# Substitutions in a minibinder against a DUF3106 domain-containing protein

Target, a DUF3106 domain-containing protein from Pseudomonadaceae (possibly a single domain): MSAWNLALRPADERQAMEDEKARLFEFWQLNLDRAKAEAAKILSEKDRRKSKWKDWAHEQIAALSPPEYQEMVRREIER

Starting minibinder, 69 residues: MSEEEEKEEAERRLMELGSRLIEAVREGDDEEARRLIDEMKRILSKHPRSFFPPAYDFVEEEDARLRAQ

Predicted starting complex, target first:
């Protein structure tokens, strides 16, 4: 058995000790432009779909993944 | 400046400050991290929490970590 598995360096842990909140913030940074583009696409259907748009948009948003991205798109639409 | 333009500007500024905060935390530069936290809190205080939830959560956790030292 190789000892290097047991001697994994603390530097790995320090960088991986980004808490979940830092990872979520980085996710938002990386995906904000994409979420804005998705929101704009959904909003662009508003005139064509008229009163049906709201239910249709909720369905489009609900199909998005992961949940963090779905929330980003929902937020952009509701701004 | 419109309300929407103010929100977009705040988003861009928070993204820039957040990148610097992440780096400061990784490098252990607590003085820089505290300065960045203070600036981000000033921006975030002008908006509801729903404005940028991950920014609020991240800043609050880092602020608490530094205070616990």
């Amino acid at each position: 058995m190789s000892a290097w598995n047991l001697a994994l360096r603390p530097a790995d842990e320090r960088q991986a000790m980004e808490d979940e909140k830092a990872r979520l913030f980085e996710f938002w940074q990386l995906n904000l432009d994409r979420a804005k583009a998705e929101a704009a696409k959904i909003l662009s259907e508003k005139d064509r779909r008229k009163s049906k748009w709201k239910d249709w948009a909720h369905e489009q948003i609900a199909a998005l993944s992961p949940p963090e991205y779905q929330e980003m798109v929902r937020r952009e639409i509701e701004r | 400046m419109s309300e929407e333009e103010e929100k977009e500007e705040a988003e861009r500024r928070l993204m820039e400050l957040g990148s610097r905060l992440i780096e400061a935390v990784r490098e252990g530069d607590d003085e820089e991290a505290r300065r960045l936290i203070d600036e981000m809190k000033r921006i975030l205080s002008k908006h509801p929490r729903s404005f940028f939830p991950p920014a609020y959560d991240f800043v609050e956790e880092e602020d608490a970590r530094l205070r616990a030292q």

The site lies mainly on a helical stretch of the target from Met17 to Lys36, where Phe25, Trp28 and Leu32 sit among polar and charged residues. Target Arg75, Glu76 and Arg79 form a further charged patch. The binder meets this surface chiefly with helices 1 and 3 and the loop preceding helix 3.

All structures and binding effects here are computed rather than measured, and may be mistaken. Each design is made from and compared with the current lead, initially the starting sequence.

## E11Y, G18Y, E61L

Q: Binder Glu11 touches target Leu32 and forms salt bridges with Lys36 and Arg79. Gly18 grazes target Phe25 and Gln29, and Glu61 pairs with target Lys21. How do two tyrosines and a leucine fare?

A: The calculation disfavors them and finds no reliable binding pose. Lost charge pairs or crowding at position 18 could be responsible.

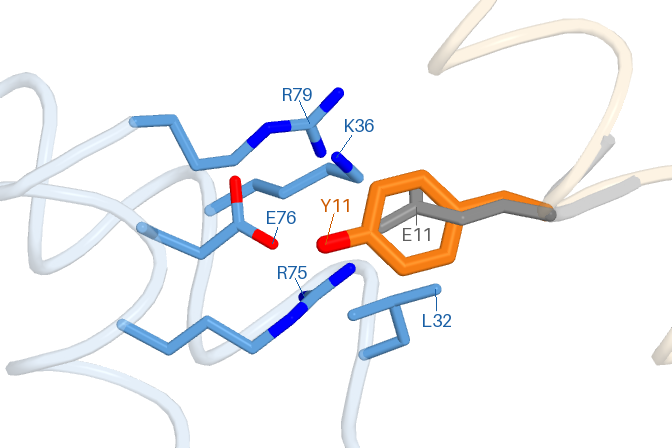
E11Y overlaid on the earlier pose, with the old side chain gray, the new one orange, and target residues including Leu32, Lys36 and Arg79 blue. These views use one predicted model apiece and draw its polar contacts as dashes; the text counts only contacts that most of the models share.

## M15L, F58G, E61Q

Q: Binder Met15 rests against target Gln29 and Leu32, Phe58 covers target Lys21, Ala22 and Phe25, and Glu61 pairs with that lysine. What follows from substituting all three?

A: Predicted affinity is lower, and the binder cannot be placed with confidence. Removing the Phe58 ring is a plausible cause, though it is not isolated here.

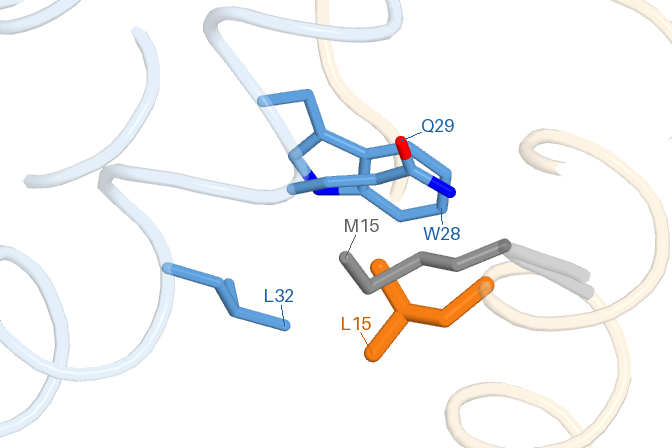
M15L with target Trp28, Gln29 and Leu32.

## E11F, E61Q

Q: Binder Glu11 forms salt bridges with target Lys36 and Arg79, as Glu61 does with target Lys21. What if both become neutral?

A: This design is expected to be a weaker binder, again without a dependable pose. The two acids may help orient the starting design, which remains the lead.

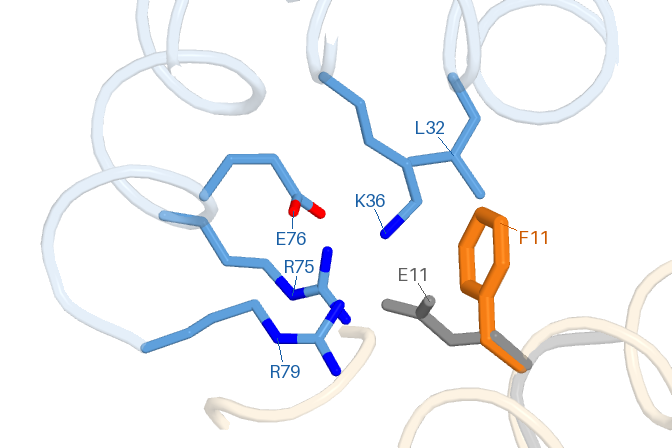
E11F overlaid on the earlier pose, near target Leu32, Lys36 and Arg79.

## E62V

Q: Glu62, in binder helix 3, lies near the similarly charged target Asp19. What does valine do here?

A: Predicted affinity is far higher, and this design becomes the current lead. Val62 sits against target Glu18, and binder Glu61 gains contact with target Met17. Valine probably relieves repulsion while offering a nonpolar surface to the carbon portion of Glu18.

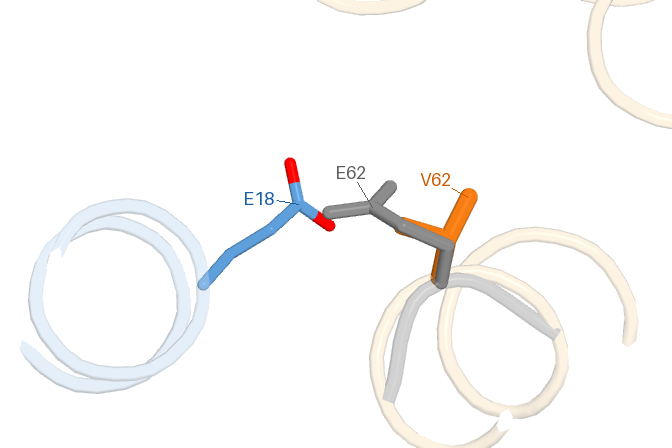
E62V beside target Glu18, with the old binder overlaid on the new pose.

## K7R, E11V

Q: In binder helix 1, Lys7 just reaches target Arg79, while Glu11 pairs with target Lys36 and Arg79 close to the acidic Glu76. How do arginine and valine compare?

A: Predicted affinity is about the same, so neither is kept. Val11 touches target Trp28 and Leu32, and Arg7 pairs with target Glu76 but approaches the positive Lys36 and Arg79. The new contacts may simply offset the lost salt bridges.

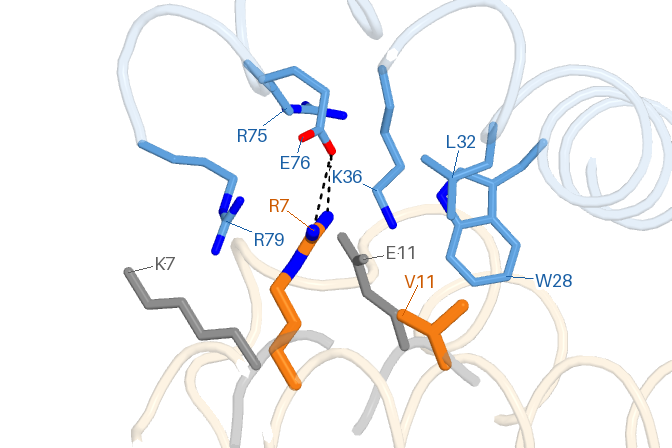
E11V and K7R with target Trp28, Leu32, Lys36, Glu76 and Arg79.

## M15R

Q: Binder Met15 touches target Gln29 and Leu32, with a backbone hydrogen bond to Gln29. What is the effect of arginine?

A: The calculation has no clear preference, and the lead stands. Arg15 adds a salt bridge to target Asp33 and contact with Trp28. Losses elsewhere, including the bridge from binder Glu11 to target Arg79, may cancel these gains.

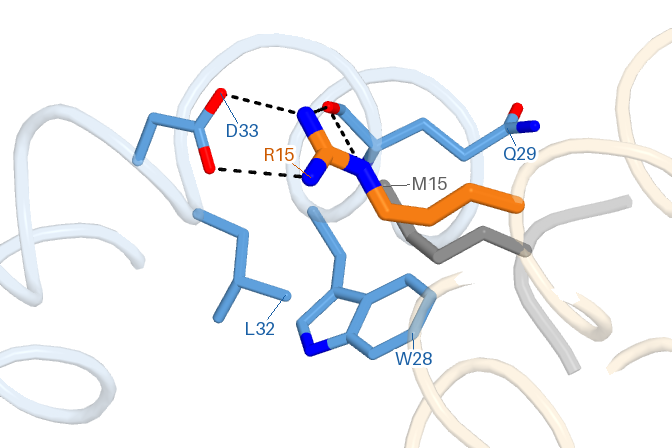
M15R with target Trp28, Gln29, Leu32 and Asp33.

## G18A, F51L, E61D

Q: Binder Gly18 skims target Phe25 and Gln29, and loop residue Phe51 skims target Trp28 and Arg79. Glu61 lies along target Met17, Glu18 and Lys21, pairing with the lysine. How do three conservative substitutions fare?

A: They are expected to reduce affinity. Ala18 meets Phe25 and Gln29 more closely, Leu51 only grazes target Arg75, and Asp61 retains just Lys21. Binder Met15 and Ser19 lose their hydrogen bonds to Gln29, which may matter, but no single substitution can be blamed.

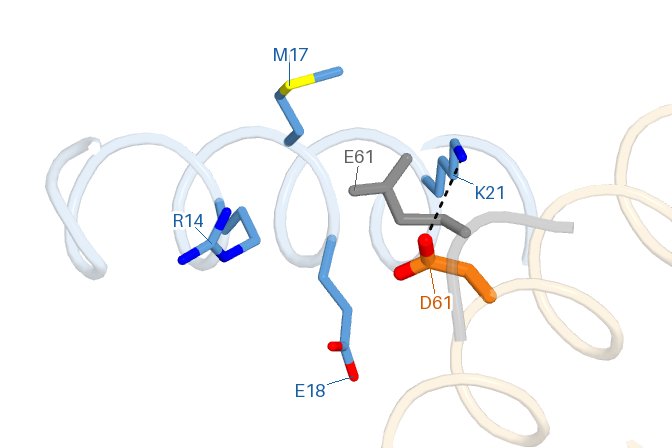
E61D with target Met17, Glu18 and Lys21.

## I22L, F52P

Q: Ile22, in binder helix 1, touches target Glu26, and loop residue Phe52 touches target Phe25 and Trp28. What happens with leucine and proline?

A: The pair is favored by the calculation and joins E62V in the current lead. Leu22 adds contact with target Ala22, while Pro52 meets target Trp28 and Arg75. Binder Met15, Phe51 and Ala55 now surround Trp28 in place of Pro53 and Pro54. Proline may reshape the loop usefully, though either substitution could supply the gain.

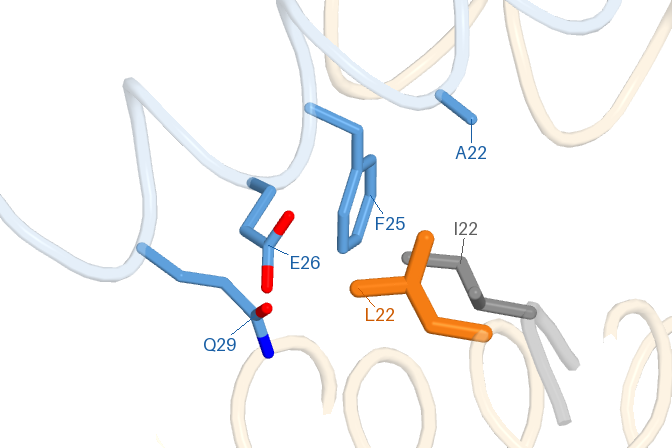
I22L with target Ala22, Phe25, Glu26 and Gln29.

## E61K

Q: Binder Glu61 touches target Glu18 and forms a salt bridge with Lys21. What does reversing its charge do?

A: Predicted affinity is lower. Lys61 touches both residues but makes no salt bridge, and placing a positive charge beside target Lys21 is probably unfavorable.

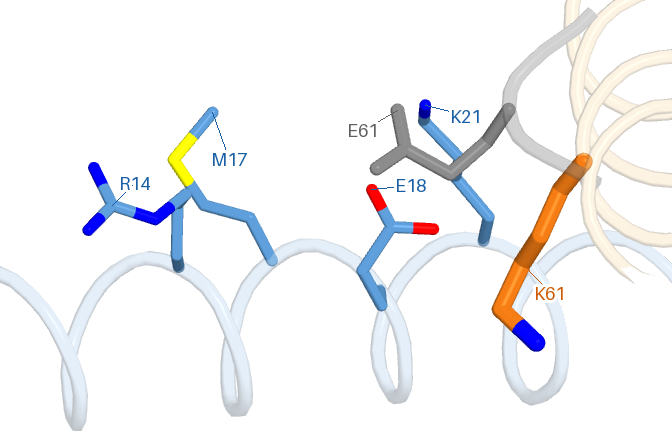
E61K with target Arg14, Met17, Glu18 and Lys21.

## F58M

Q: Phe58, in binder helix 3, covers target Lys21, Ala22 and Phe25. How does methionine compare?

A: The design is expected to be a much weaker binder. Met58 misses Ala22, and binder Val62 loses contact with target Glu18. A broad, rigid ring seems to fill this spot better than a flexible hydrophobic chain.

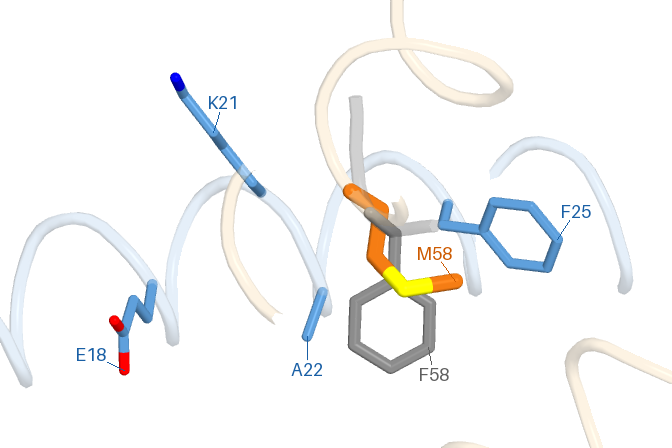
F58M with target Glu18, Lys21, Ala22 and Phe25.

## R49L, F51D, F58Q

Q: In the binder loop, Arg49 brushes target Arg75, while Phe51 touches target Trp28 and makes a backbone hydrogen bond to Arg75. Phe58 covers target Lys21, Ala22 and Phe25. What comes of substituting all three?

A: The calculation strongly disfavors the design and yields no trustworthy pose. Exchanging two aromatic rings for polar groups likely removes too much hydrophobic contact.

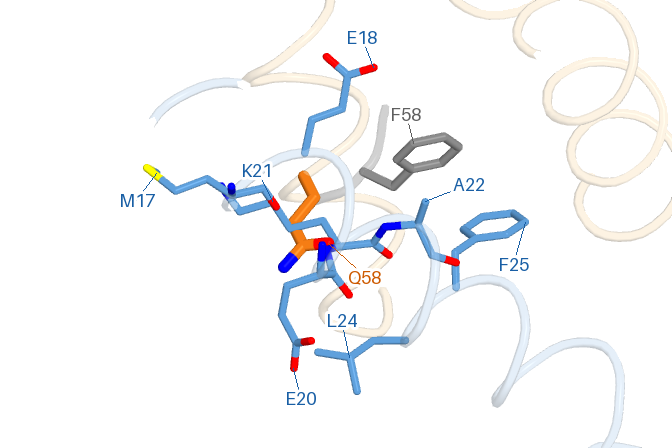
F58Q overlaid on the earlier pose, near target Lys21, Ala22 and Phe25.

## L14V, A55L, F58Y

Q: Binder Leu14 lightly contacts target Phe25 and Trp28, Ala55 sits against Trp28, and Phe58 spans target Lys21, Ala22 and Phe25. What do these changes in size bring?

A: They are expected to reduce affinity. Tyr58 keeps the ring's partners, but Val14 has no lasting contact and Leu55 shifts to Phe25, which binder Met40 no longer touches. The fit around the target's aromatic residues may be disturbed.

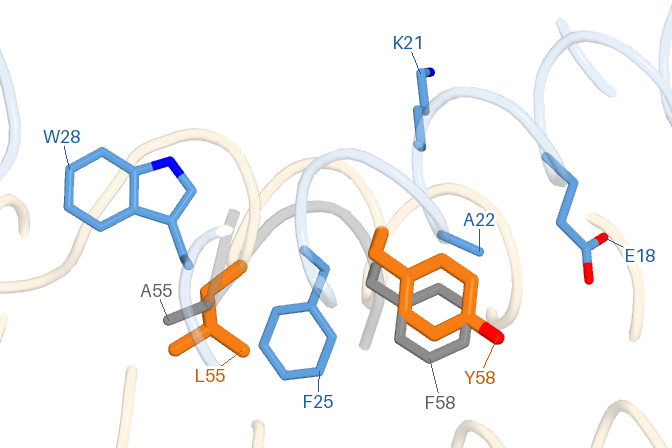
F58Y and A55L with target Lys21, Ala22, Phe25 and Trp28.

## R49Y, V62Q

Q: Binder Arg49 brushes target Arg75, and Val62 rests on target Glu18. How do tyrosine and glutamine fare?

A: Predicted affinity is lower, and neither new residue holds a stable target contact. Since glutamine is also neutral, valine may offer more than the removal of a charge, although R49Y could contribute to the decline.

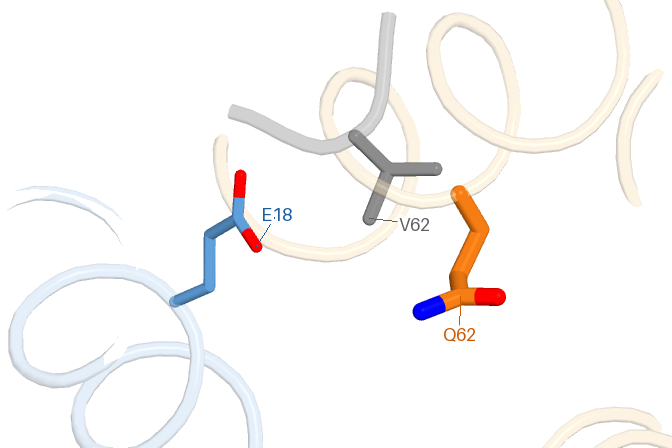
V62Q beside target Glu18.

## F51N

Q: Binder Phe51 touches target Trp28 and hydrogen bonds through its backbone to target Arg75. What does asparagine do?

A: It is disfavored by the calculation. Asn51 touches only Arg75, and binder Pro52 loses both its partners. New salt bridges from binder Glu8 to target Lys36 and Arg79 apparently cannot make up for the loop's lost contacts with Trp28.

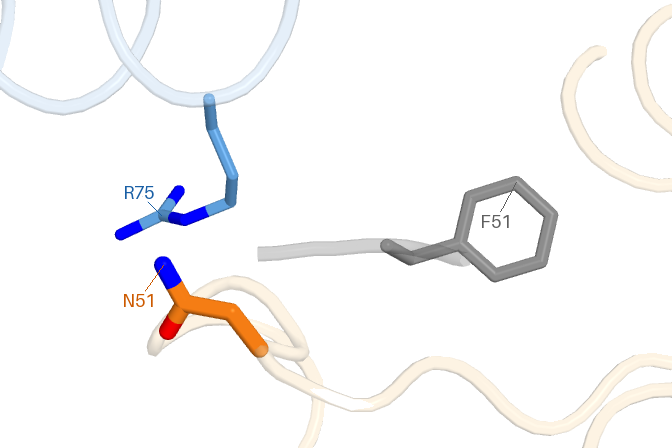
F51N beside target Arg75, with the old binder overlaid on the new pose.

## E9A, M15Q, A55N

Q: Binder Glu9 has no persistent target contact, Met15 touches target Trp28, Gln29 and Leu32, and Ala55 also meets Trp28. What is the combined effect of these substitutions?

A: Predicted affinity is far lower. Ala9 stays off the interface, Gln15 hydrogen bonds to Gln29 but leaves Trp28, and Asn55 puts a polar amide by that ring. Binder Val62 also loses target Glu18. Poorer nonpolar cover for Trp28 is one possible explanation.

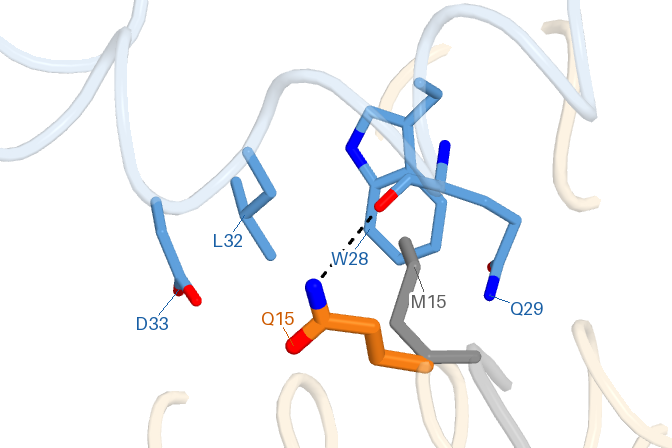
M15Q with target Trp28, Gln29, Leu32 and Asp33.

## A55Y

Q: Ala55, in binder helix 3, lies against target Trp28. What happens with an aromatic side chain here?

A: A weaker binder is expected. Tyr55 reaches target Phe25 and hydrogen bonds to Gln29, but binder positions 15, 51 and 55 all lose Trp28. Alanine's small size probably lets its neighbors close around that ring.

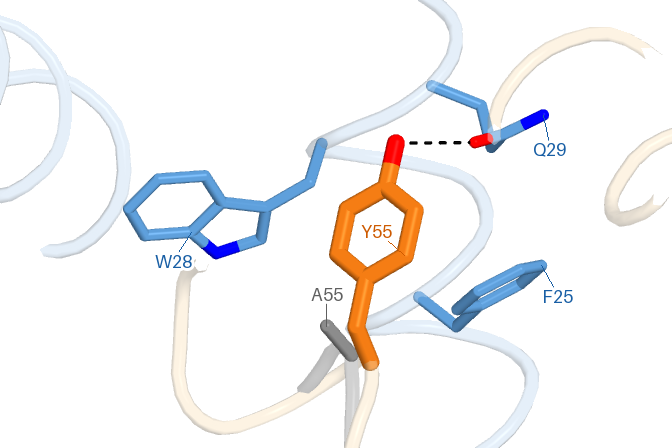
A55Y with target Phe25, Trp28 and Gln29.

## L14F, M15R, E61Y

Q: Binder Leu14 grazes target Phe25 and Trp28, Met15 touches target Trp28, Gln29 and Leu32, and Glu61 touches target Glu18 while pairing with Lys21. How does this combination fare?

A: It is expected to enhance affinity and becomes the current lead. Phe14 engages both target rings, and Arg15 adds hydrogen bonds to Gln29 and a salt bridge to target Asp33. Tyr61 lies along target Met17, Glu18 and Lys21, while binder Asp57 takes over the bridge to Lys21. M15R alone makes little difference in an earlier lead, so the new aromatics may contribute, but neither is tested separately.

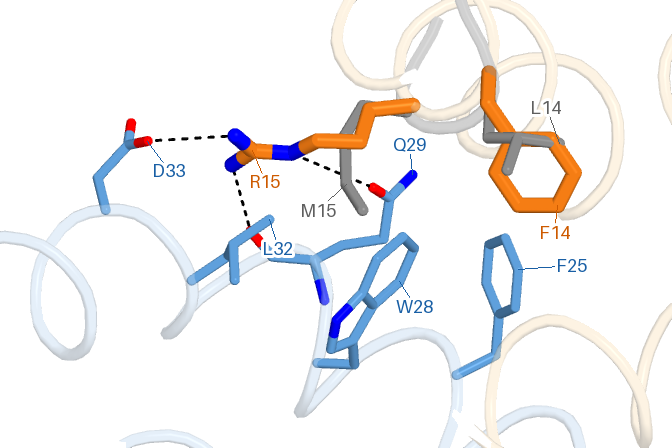
M15R and L14F with target Phe25, Trp28, Gln29, Leu32 and Asp33.

## V25Y, P54F

Q: Binder Val25 just reaches target Glu18, and Pro54 touches target Leu24. What do larger rings do at these positions?

A: Predicted affinity is essentially unchanged, and the lead is retained. Tyr25 hydrogen bonds to target Gln15 and Asp19, and Phe54 extends to target Trp28, Glu68 and Met72. Binder Arg15 loses some contact with target Gln29, and Tyr61 leaves target Glu18, perhaps balancing the gains.

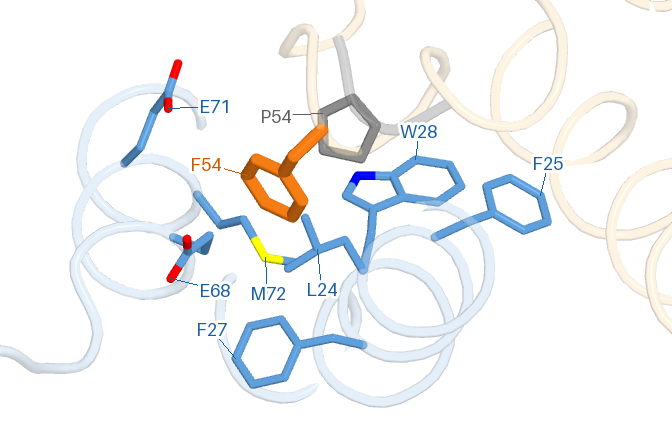
P54F with target Leu24, Trp28, Glu68 and Met72.

## The final design and what the target wants

The best design carries L14F, M15R, I22L, F52P, E61Y and E62V. Its interface is modelled with confidence, and its predicted affinity is far higher than that of the start.

Final sequence: MSEEEEKEEAERRFRELGSRLLEAVREGDDEEARRLIDEMKRILSKHPRSFPPPAYDFVEYVDARLRAQ

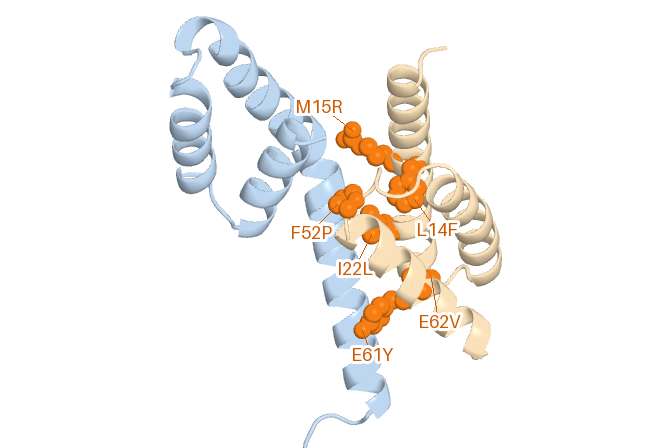
The whole final complex, with the target pale blue, the binder pale orange, and side chains that differ from the start as orange spheres.

The predictions favor close nonpolar cover over target Phe25 and Trp28. On the binder, this means an aromatic ring at 58, phenylalanine at 51 and a small alanine at 55. Phe14, Leu22, Pro52 and Tyr61 extend the contact surface, although each is favored only in combination. The clearest single predicted gain comes from a compact hydrophobic residue at 62, against target Glu18.

Around this core, the favored design pairs binder Glu4, Glu11, Arg15, Asp57 and Arg65 with target Arg79, Lys36, Asp33, Lys21 and Glu18, respectively, while binder Arg15 and Ser19 hydrogen bond to target Gln29.

The calculations argue against removing the ring at binder position 58, and against a small polar residue at 51, bulk at 55, lysine at 61 or glutamate at 62. Added contacts often bring no predicted benefit when existing ones are lost in exchange.